Side-chain swaps in a nanobody against an Actinomycetes lipocalin-like domain-containing protein

Target sequence: MSDDLVPFLGHWVLDPARSAYTGGNPPRSGHYDLRLDGDRLVVSIEGVLGSGDPIRTGYTLDLWQDTPMSVGAVDRVRTVVEPRRFCTIAYAGAQAVARAWRILGNLNEMTIVQSAPDVFGVWRDDVSVYRRQF

Starting nanobody sequence: EVQLVESGGGVVQPGGSLRLSCAASGFTLRYSDLYWYRQAAGIERELIAAISDDGATRYVDSVKGRFTISRDNSENTMYLQMNSLRAEDTGLYYCATVNKRFIFPPLSYWGQGTLVTVSS

Predicted complex (target, then binder):
Amino acid sequence: MSDDLVPFLGHWVLDPARSAYTGGNPPRSGHYDLRLDGDRLVVSIEGVLGSGDPIRTGYTLDLWQDTPMSVGAVDRVRTVVEPRRFCTIAYAGAQAVARAWRILGNLNEMTIVQSAPDVFGVWRDDVSVYRRQF
Amino acid sequence: EVQLVESGGGVVQPGGSLRLSCAASGFTLRYSDLYWYRQAAGIERELIAAISDDGATRYVDSVKGRFTISRDNSENTMYLQMNSLRAEDTGLYYCATVNKRFIFPPLSYWGQGTLVTVSS
């Protein structure tokens, strides 16, 4: 499990021109950092949303159990690691309210497919393309 | 420094109207899904109306045809127009926002509530 995460580790820079958001308006910029802290994955995110709003956030994930969280209505995050991709699923009680797959295209390209329900409960995807920063 | 502040609550007779406002500061409301909830005494908070970032709206059956959710992006404010009010509409009304674009887990904000009392 942890070995499957090694190709994801490092710094990633958003390529907005290759990103595709339902309804348009992808982020203007983004930096995505992944590192291991023992048996936990540390995620750091900075960027500018399509609105122009800055964002700086992060979280630490347990890899063999659900991670407790208190972010809005979200009370836990489940992490699923597979070869060349990993997923986080955010829950509010029993209800999944967001999902994000991180997928390696090659060692220098990561695609994030972030999914969440709209106001009708229909799940929609936004695609962010990242390039590794050396 | 992010805030949602509701206003426009008050006491009104059955059949009357109120317009609730929810003003956002510290972030741009335009790109969020927007929600109104209400909470009557002894009952859990319930979703009553929603408007997506693309303008689609949803209402629970008990308010459909009587309540209208809207947004004014130039004022960074959303509204709930409440017509034909009934005693069962009495409660604390909250606005909420959810940004799930780019951000994981989704980023949400809540207001503190504004009281609506419908009394004869």

The site lay mostly on the target's strands. The binder's CDR3 set F102 and I103 against a hydrophobic patch around target I55, and F104 and P105 against another around target Y59. CDR1 reached target S51 and D53, and joined CDR2 around the target loop bearing V119 and F120. All structures and outcomes here were computed, not measured. Numbering is sequential along each chain, not by an antibody scheme, and residues belong to the binder unless marked as the target's.

(1) The model suggested that T28N+F102N+S108Y hindered recognition of the target. F102 had lain against target Y21, P27, I45, L49 and I55, whereas the small, polar asparagine kept only target P27. N28 lost the hydrogen bonds to target D53, and Y108 settled against target A73. Either loss could have been responsible.

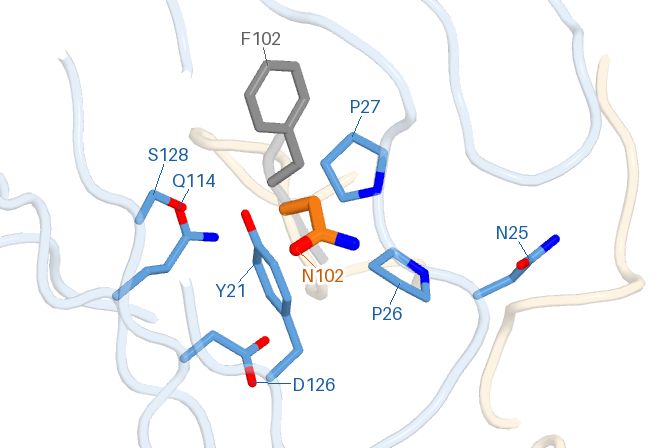
F102N beside target Y21, P27 and Q114, with the old side chain gray, the new one orange and target residues blue. In every panel, a dashed line is a polar contact in that particular model; the text goes by what most predictions agree on, which may be fewer bonds.

(2) In a word, the prediction for F27L+T57S was neutral. Before and after, these positions only grazed target D53 and F120, respectively, so there was probably little to lose. The starting design remained the current lead.

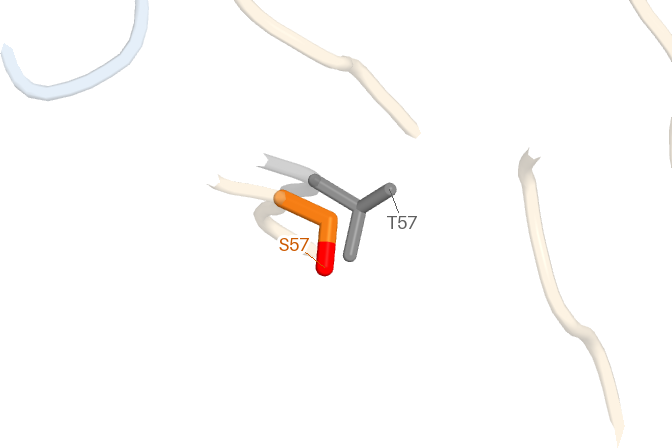
T57S, with no target residue near enough to be drawn.

(3) With S52T+R58D+P106I, the target was predicted to be held far more weakly. S52 and R58 had engaged the target's V119 loop, and P106 had rested on target A98. The variant could not be placed reliably, so no single swap could be blamed.

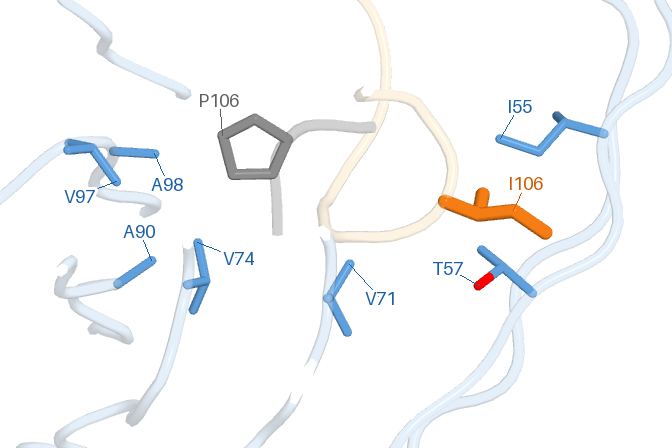
P106I laid onto the earlier design's pose, near target V74, A90 and A98.

(4) The computed affinity of T28Y+K100L+F104S came out far behind the current lead's. No dependable binding mode emerged. Serine could hardly fill the space F104 had occupied among target V77, A90 and A100, though the hydrogen bonds of T28 and K100 may also have suffered.

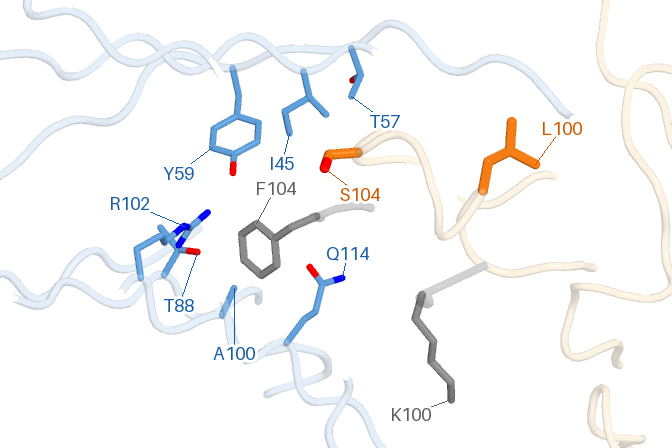
F104S and K100L laid onto the earlier design's pose, near target Y59, A100 and Q114.

(5) The model suggested that S52G+R58Y left recognition about the same. Both positions drew back from target V119, and the hydrogen bond from R58 to its backbone disappeared. The contacts did not explain why this was tolerated, and the swaps were not kept.

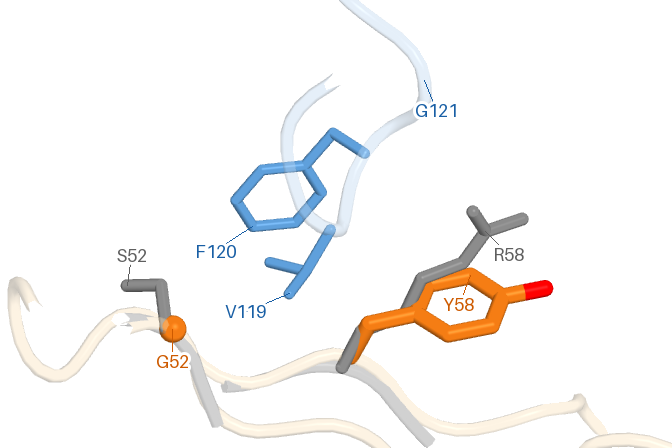
R58Y and S52G beside target V119, F120 and G121.

(6) The predicted verdict on D33W+I103F was worse. Both rings touched more of the target, W33 adding target P117 and D118, and F103 adding target P27, I45 and L49. However, binder D53 lost its salt bridge to target R124, and K100 its hydrogen bond to target P117. The extra bulk may have displaced neighbouring residues.

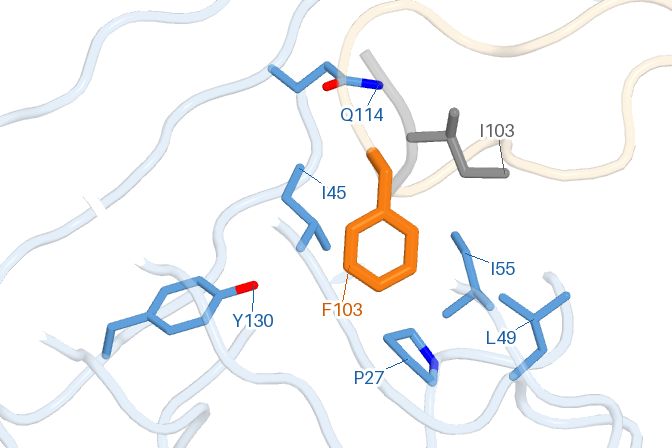
I103F among target P27, I45, L49 and I55.

(7) With R101T, the target was predicted to be held more tightly. Arginine had formed a salt bridge with target D126 but also sat near the positive target R124. Threonine made only light contact, while F102 gained target G30 and I103 gained target I45. Relief of repulsion and closer seating of the loop plausibly outweighed the lost polar contacts. This variant became the current lead.

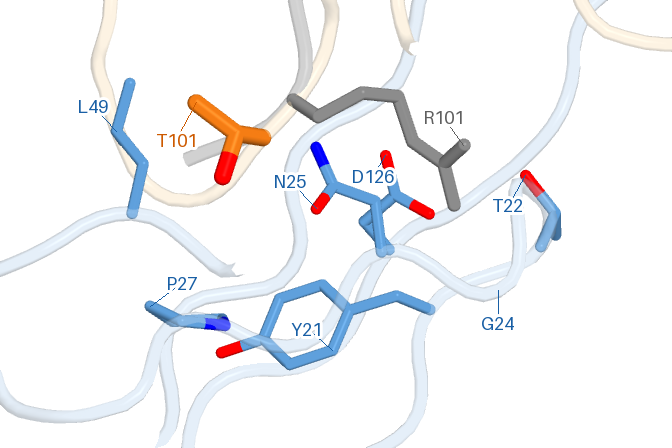
R101T near target Y21, T22 and D126.

(8) The modelled affinity of I51Q+S52P+R58K fell behind the current lead's. Positions 51 and 52 no longer reached target V119, and K58 stayed on target F120 without arginine's hydrogen bond to the target V119 backbone. CDR2 had probably loosened its hold on this loop.

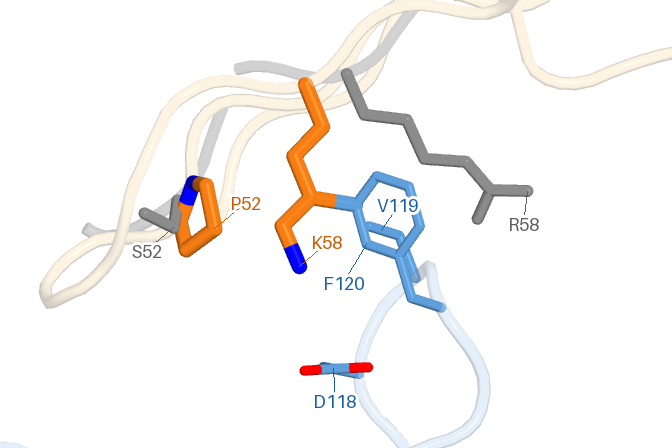
R58K and S52P beside target D118, V119 and F120.

(9) The model suggested that P105Q greatly hindered recognition. Proline had nestled against target Y59, M69 and V71, and the glutamine variant had no trustworthy placement. A flexible, polar side chain likely suited this hydrophobic patch poorly and removed proline's restraint on the loop.

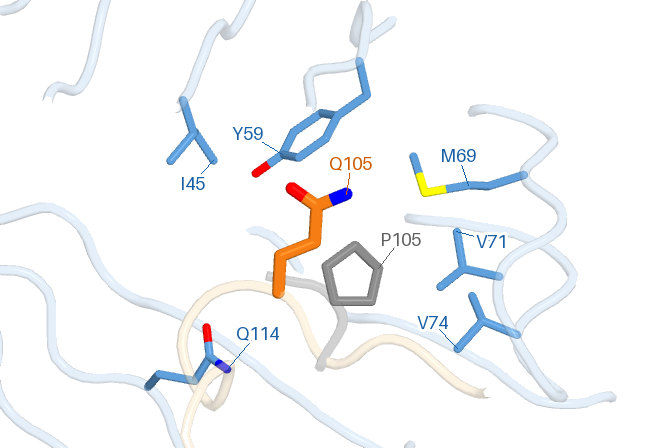
P105Q laid onto the earlier design's pose, near target Y59, M69 and V71.

(10) In short, the prediction for S52I was much worse. Serine had fitted against target V119, whereas isoleucine only brushed target R124. D33, A56 and R58 also lost contacts with target V119 or F120, suggesting too little room for a bulky, branched residue.

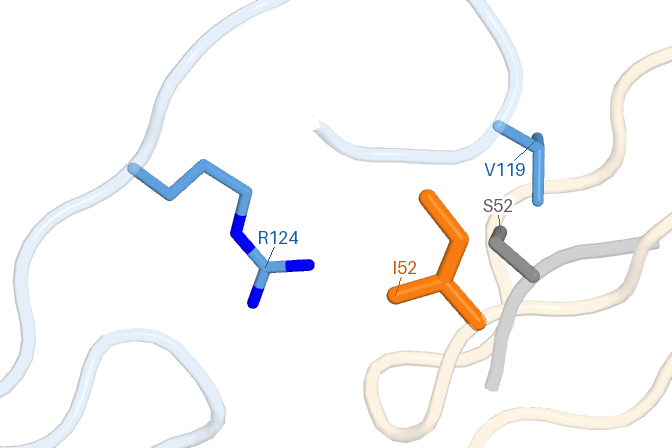
S52I near target V119 and R124.

(11) With F104M, the expected hold on the target was far weaker. Methionine occupied the same pocket but lost target V77 and Q114. Hydrophobicity alone seemed insufficient where a broad, rigid ring had been.

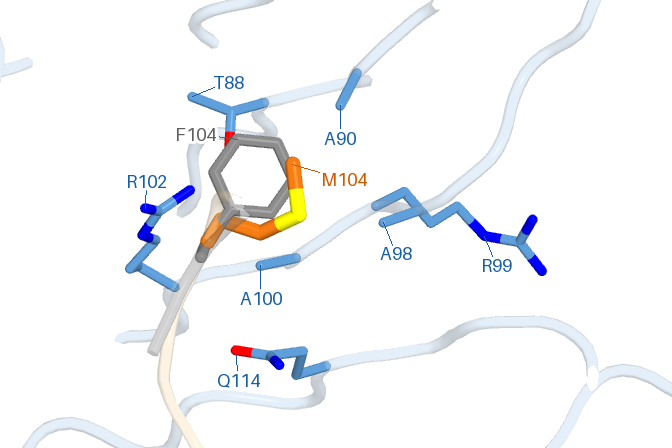
F104M among target T88, A90, A98 and A100.

(12) The computed affinity of R58N+I103R came out ahead, and this variant became the current lead. N58 preserved arginine's contacts with target V119 and F120. R103 kept target I55 but left target I45 and T57. T28 lost its hold on target S51 and D53, while binder Y31 and D53 gained target G24. These mixed changes did not reveal which swap helped.

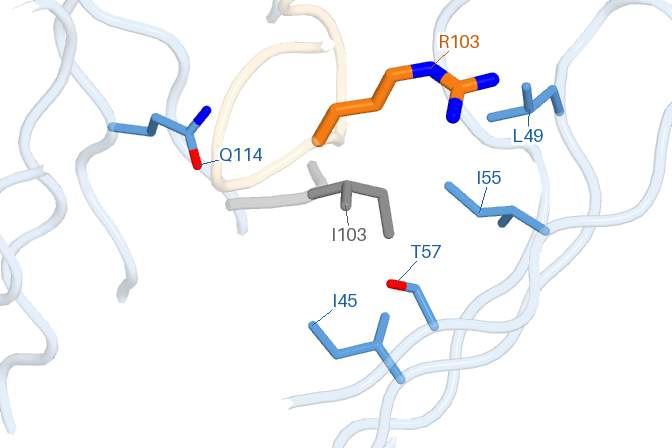
I103R near target I45, I55, T57 and Q114.

(13) The model suggested that K100M strongly impaired recognition. Lysine had touched target A116 and donated a hydrogen bond to the target P117 backbone. Methionine, which cannot donate one from its side chain, lay against target Q114 and D126 instead. R103 also left target I55 and the contacts with target G24 were lost, so the cost may have depended on the surrounding loop.

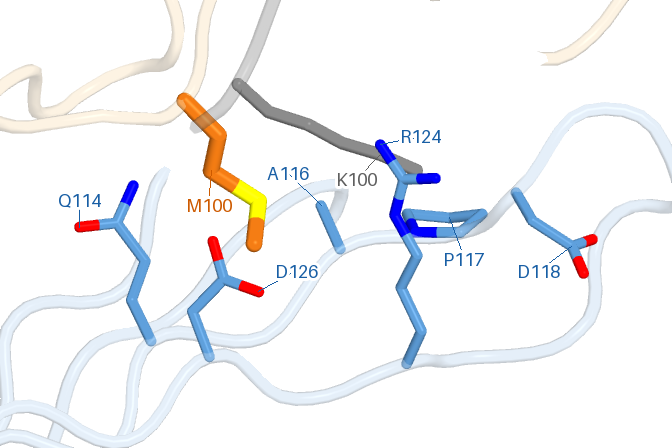
K100M near target Q114, A116, P117 and D126.

(14) The predicted verdict on D53N+F104L was much worse. N53 lost the hydrogen bond to target G24, and leucine shifted from target V77, A90 and A98 toward target R102 and I112. This agreed with a need for the ring at 104, although the swaps were not separated.

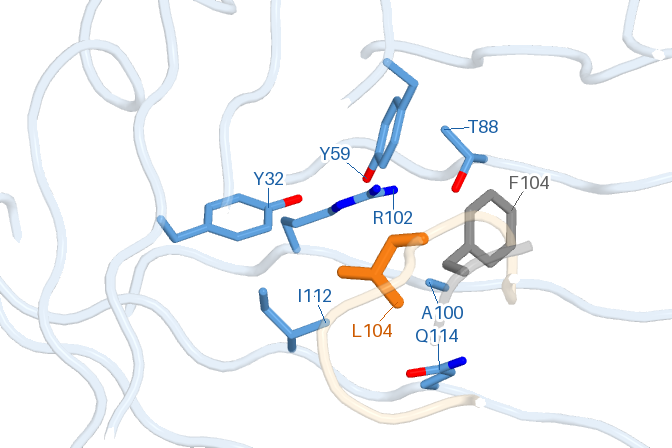
F104L among target Y59, A100, R102 and I112.

(15) With R103I, the target was predicted to be held about equally tightly. Isoleucine regained target I45 and T57, and T28 again bonded to target D53, but K100, F104 and P105 each gave up some contact. The current lead was retained. Since this reversal changed little, R58N probably accounted for the gain in variant 12.

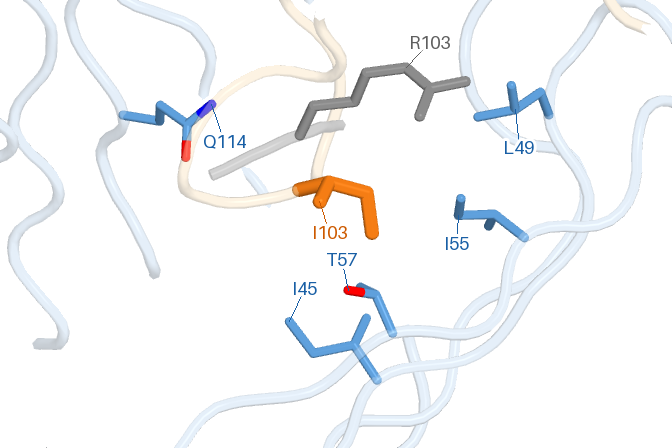
R103I near target I45, I55 and T57.

(16) The modelled affinity of I51L+N99L+K100M fell far behind the current lead's. Neither leucine made lasting contact, and M100 sat as in variant 13. S52 and N58 lost contacts with target V119, perhaps because I51L disturbed CDR2.

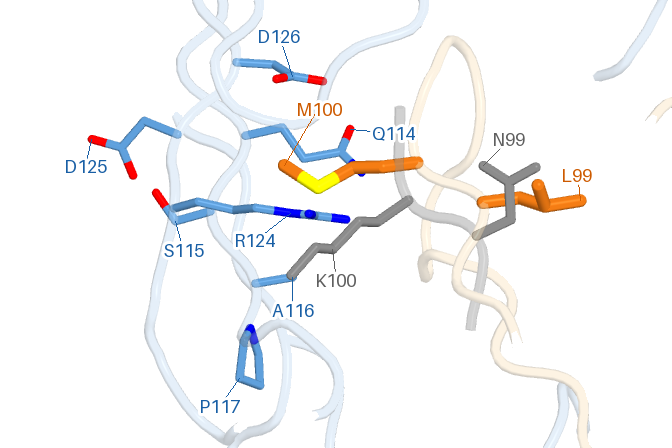
K100M and N99L near target Q114, A116 and D126.

(17) The model suggested that Y35R+R103N+P105I severely hindered recognition. Y35 had leaned on target V119, R103 on target I55, and P105 on target M69, V71 and V74. The modelled complex was too uncertain to interpret, as it had been when P105 alone was replaced.

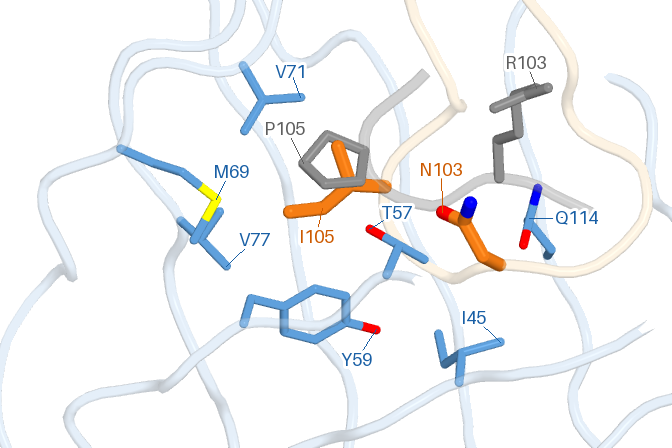
P105I and R103N laid onto the earlier design's pose, near target I45, Y59, M69 and V71.

(18) In a word, the prediction for N99L+K100M+R103I was better, and all three swaps were kept. L99 only skimmed target L49. M100 gave up lysine's hydrogen bond to target P117 but spread across target Q114 to A116 and R124 to D126. I103 recovered target I45 and T57, and T28 returned to target S51 and D53. R103I alone had been neutral and both earlier M100 variants had carried R103, so the swaps appeared to depend on one another.

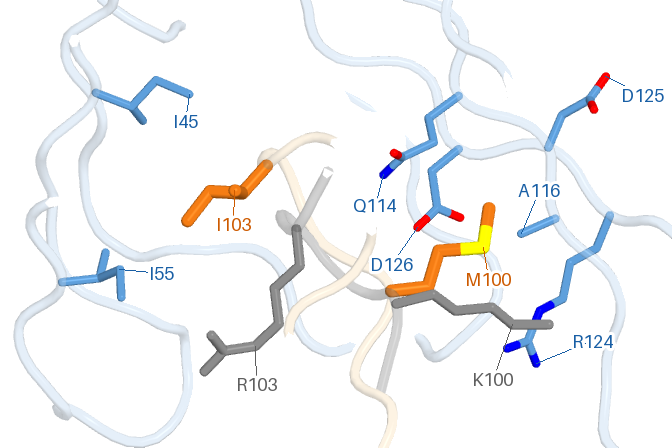
K100M and R103I near target I45, I55, Q114, R124 and D126.

Variant 18 was the best design overall and was predicted to bind far better than the start. Its net changes were R58N+N99L+K100M+R101T.

Final nanobody sequence: EVQLVESGGGVVQPGGSLRLSCAASGFTLRYSDLYWYRQAAGIERELIAAISDDGATNYVDSVKGRFTISRDNSENTMYLQMNSLRAEDTGLYYCATVLMTFIFPPLSYWGQGTLVTVSS

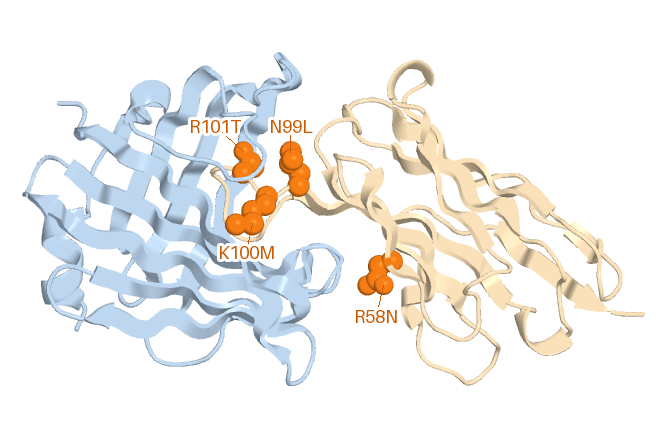
The final complex, with the target pale blue, the binder pale orange and side chains that differ from the start as orange spheres.

The predictions favored an interface carried by a largely hydrophobic CDR3. They preferred phenylalanine at 104, in the pocket of target V77, A90 and A100, and proline at 105, beside target M69. Every variant that replaced either fared far worse. F102 covered target Y21, P27, I45 and L49, although it was never swapped alone. At 101, small, neutral threonine was favored over arginine near target R124. Position 103 accepted isoleucine or arginine, its backbone bonding to target Q114 either way, but methionine at 100 was favored only together with L99 and I103.

Around target V119 and F120, the predictions favored a small residue at 52 and, by inference, asparagine at 58, bonded to the target backbone. They argued against bulk at 52, non-aromatic replacements at 104, loss of the proline at 105, and pairing M100 with R103.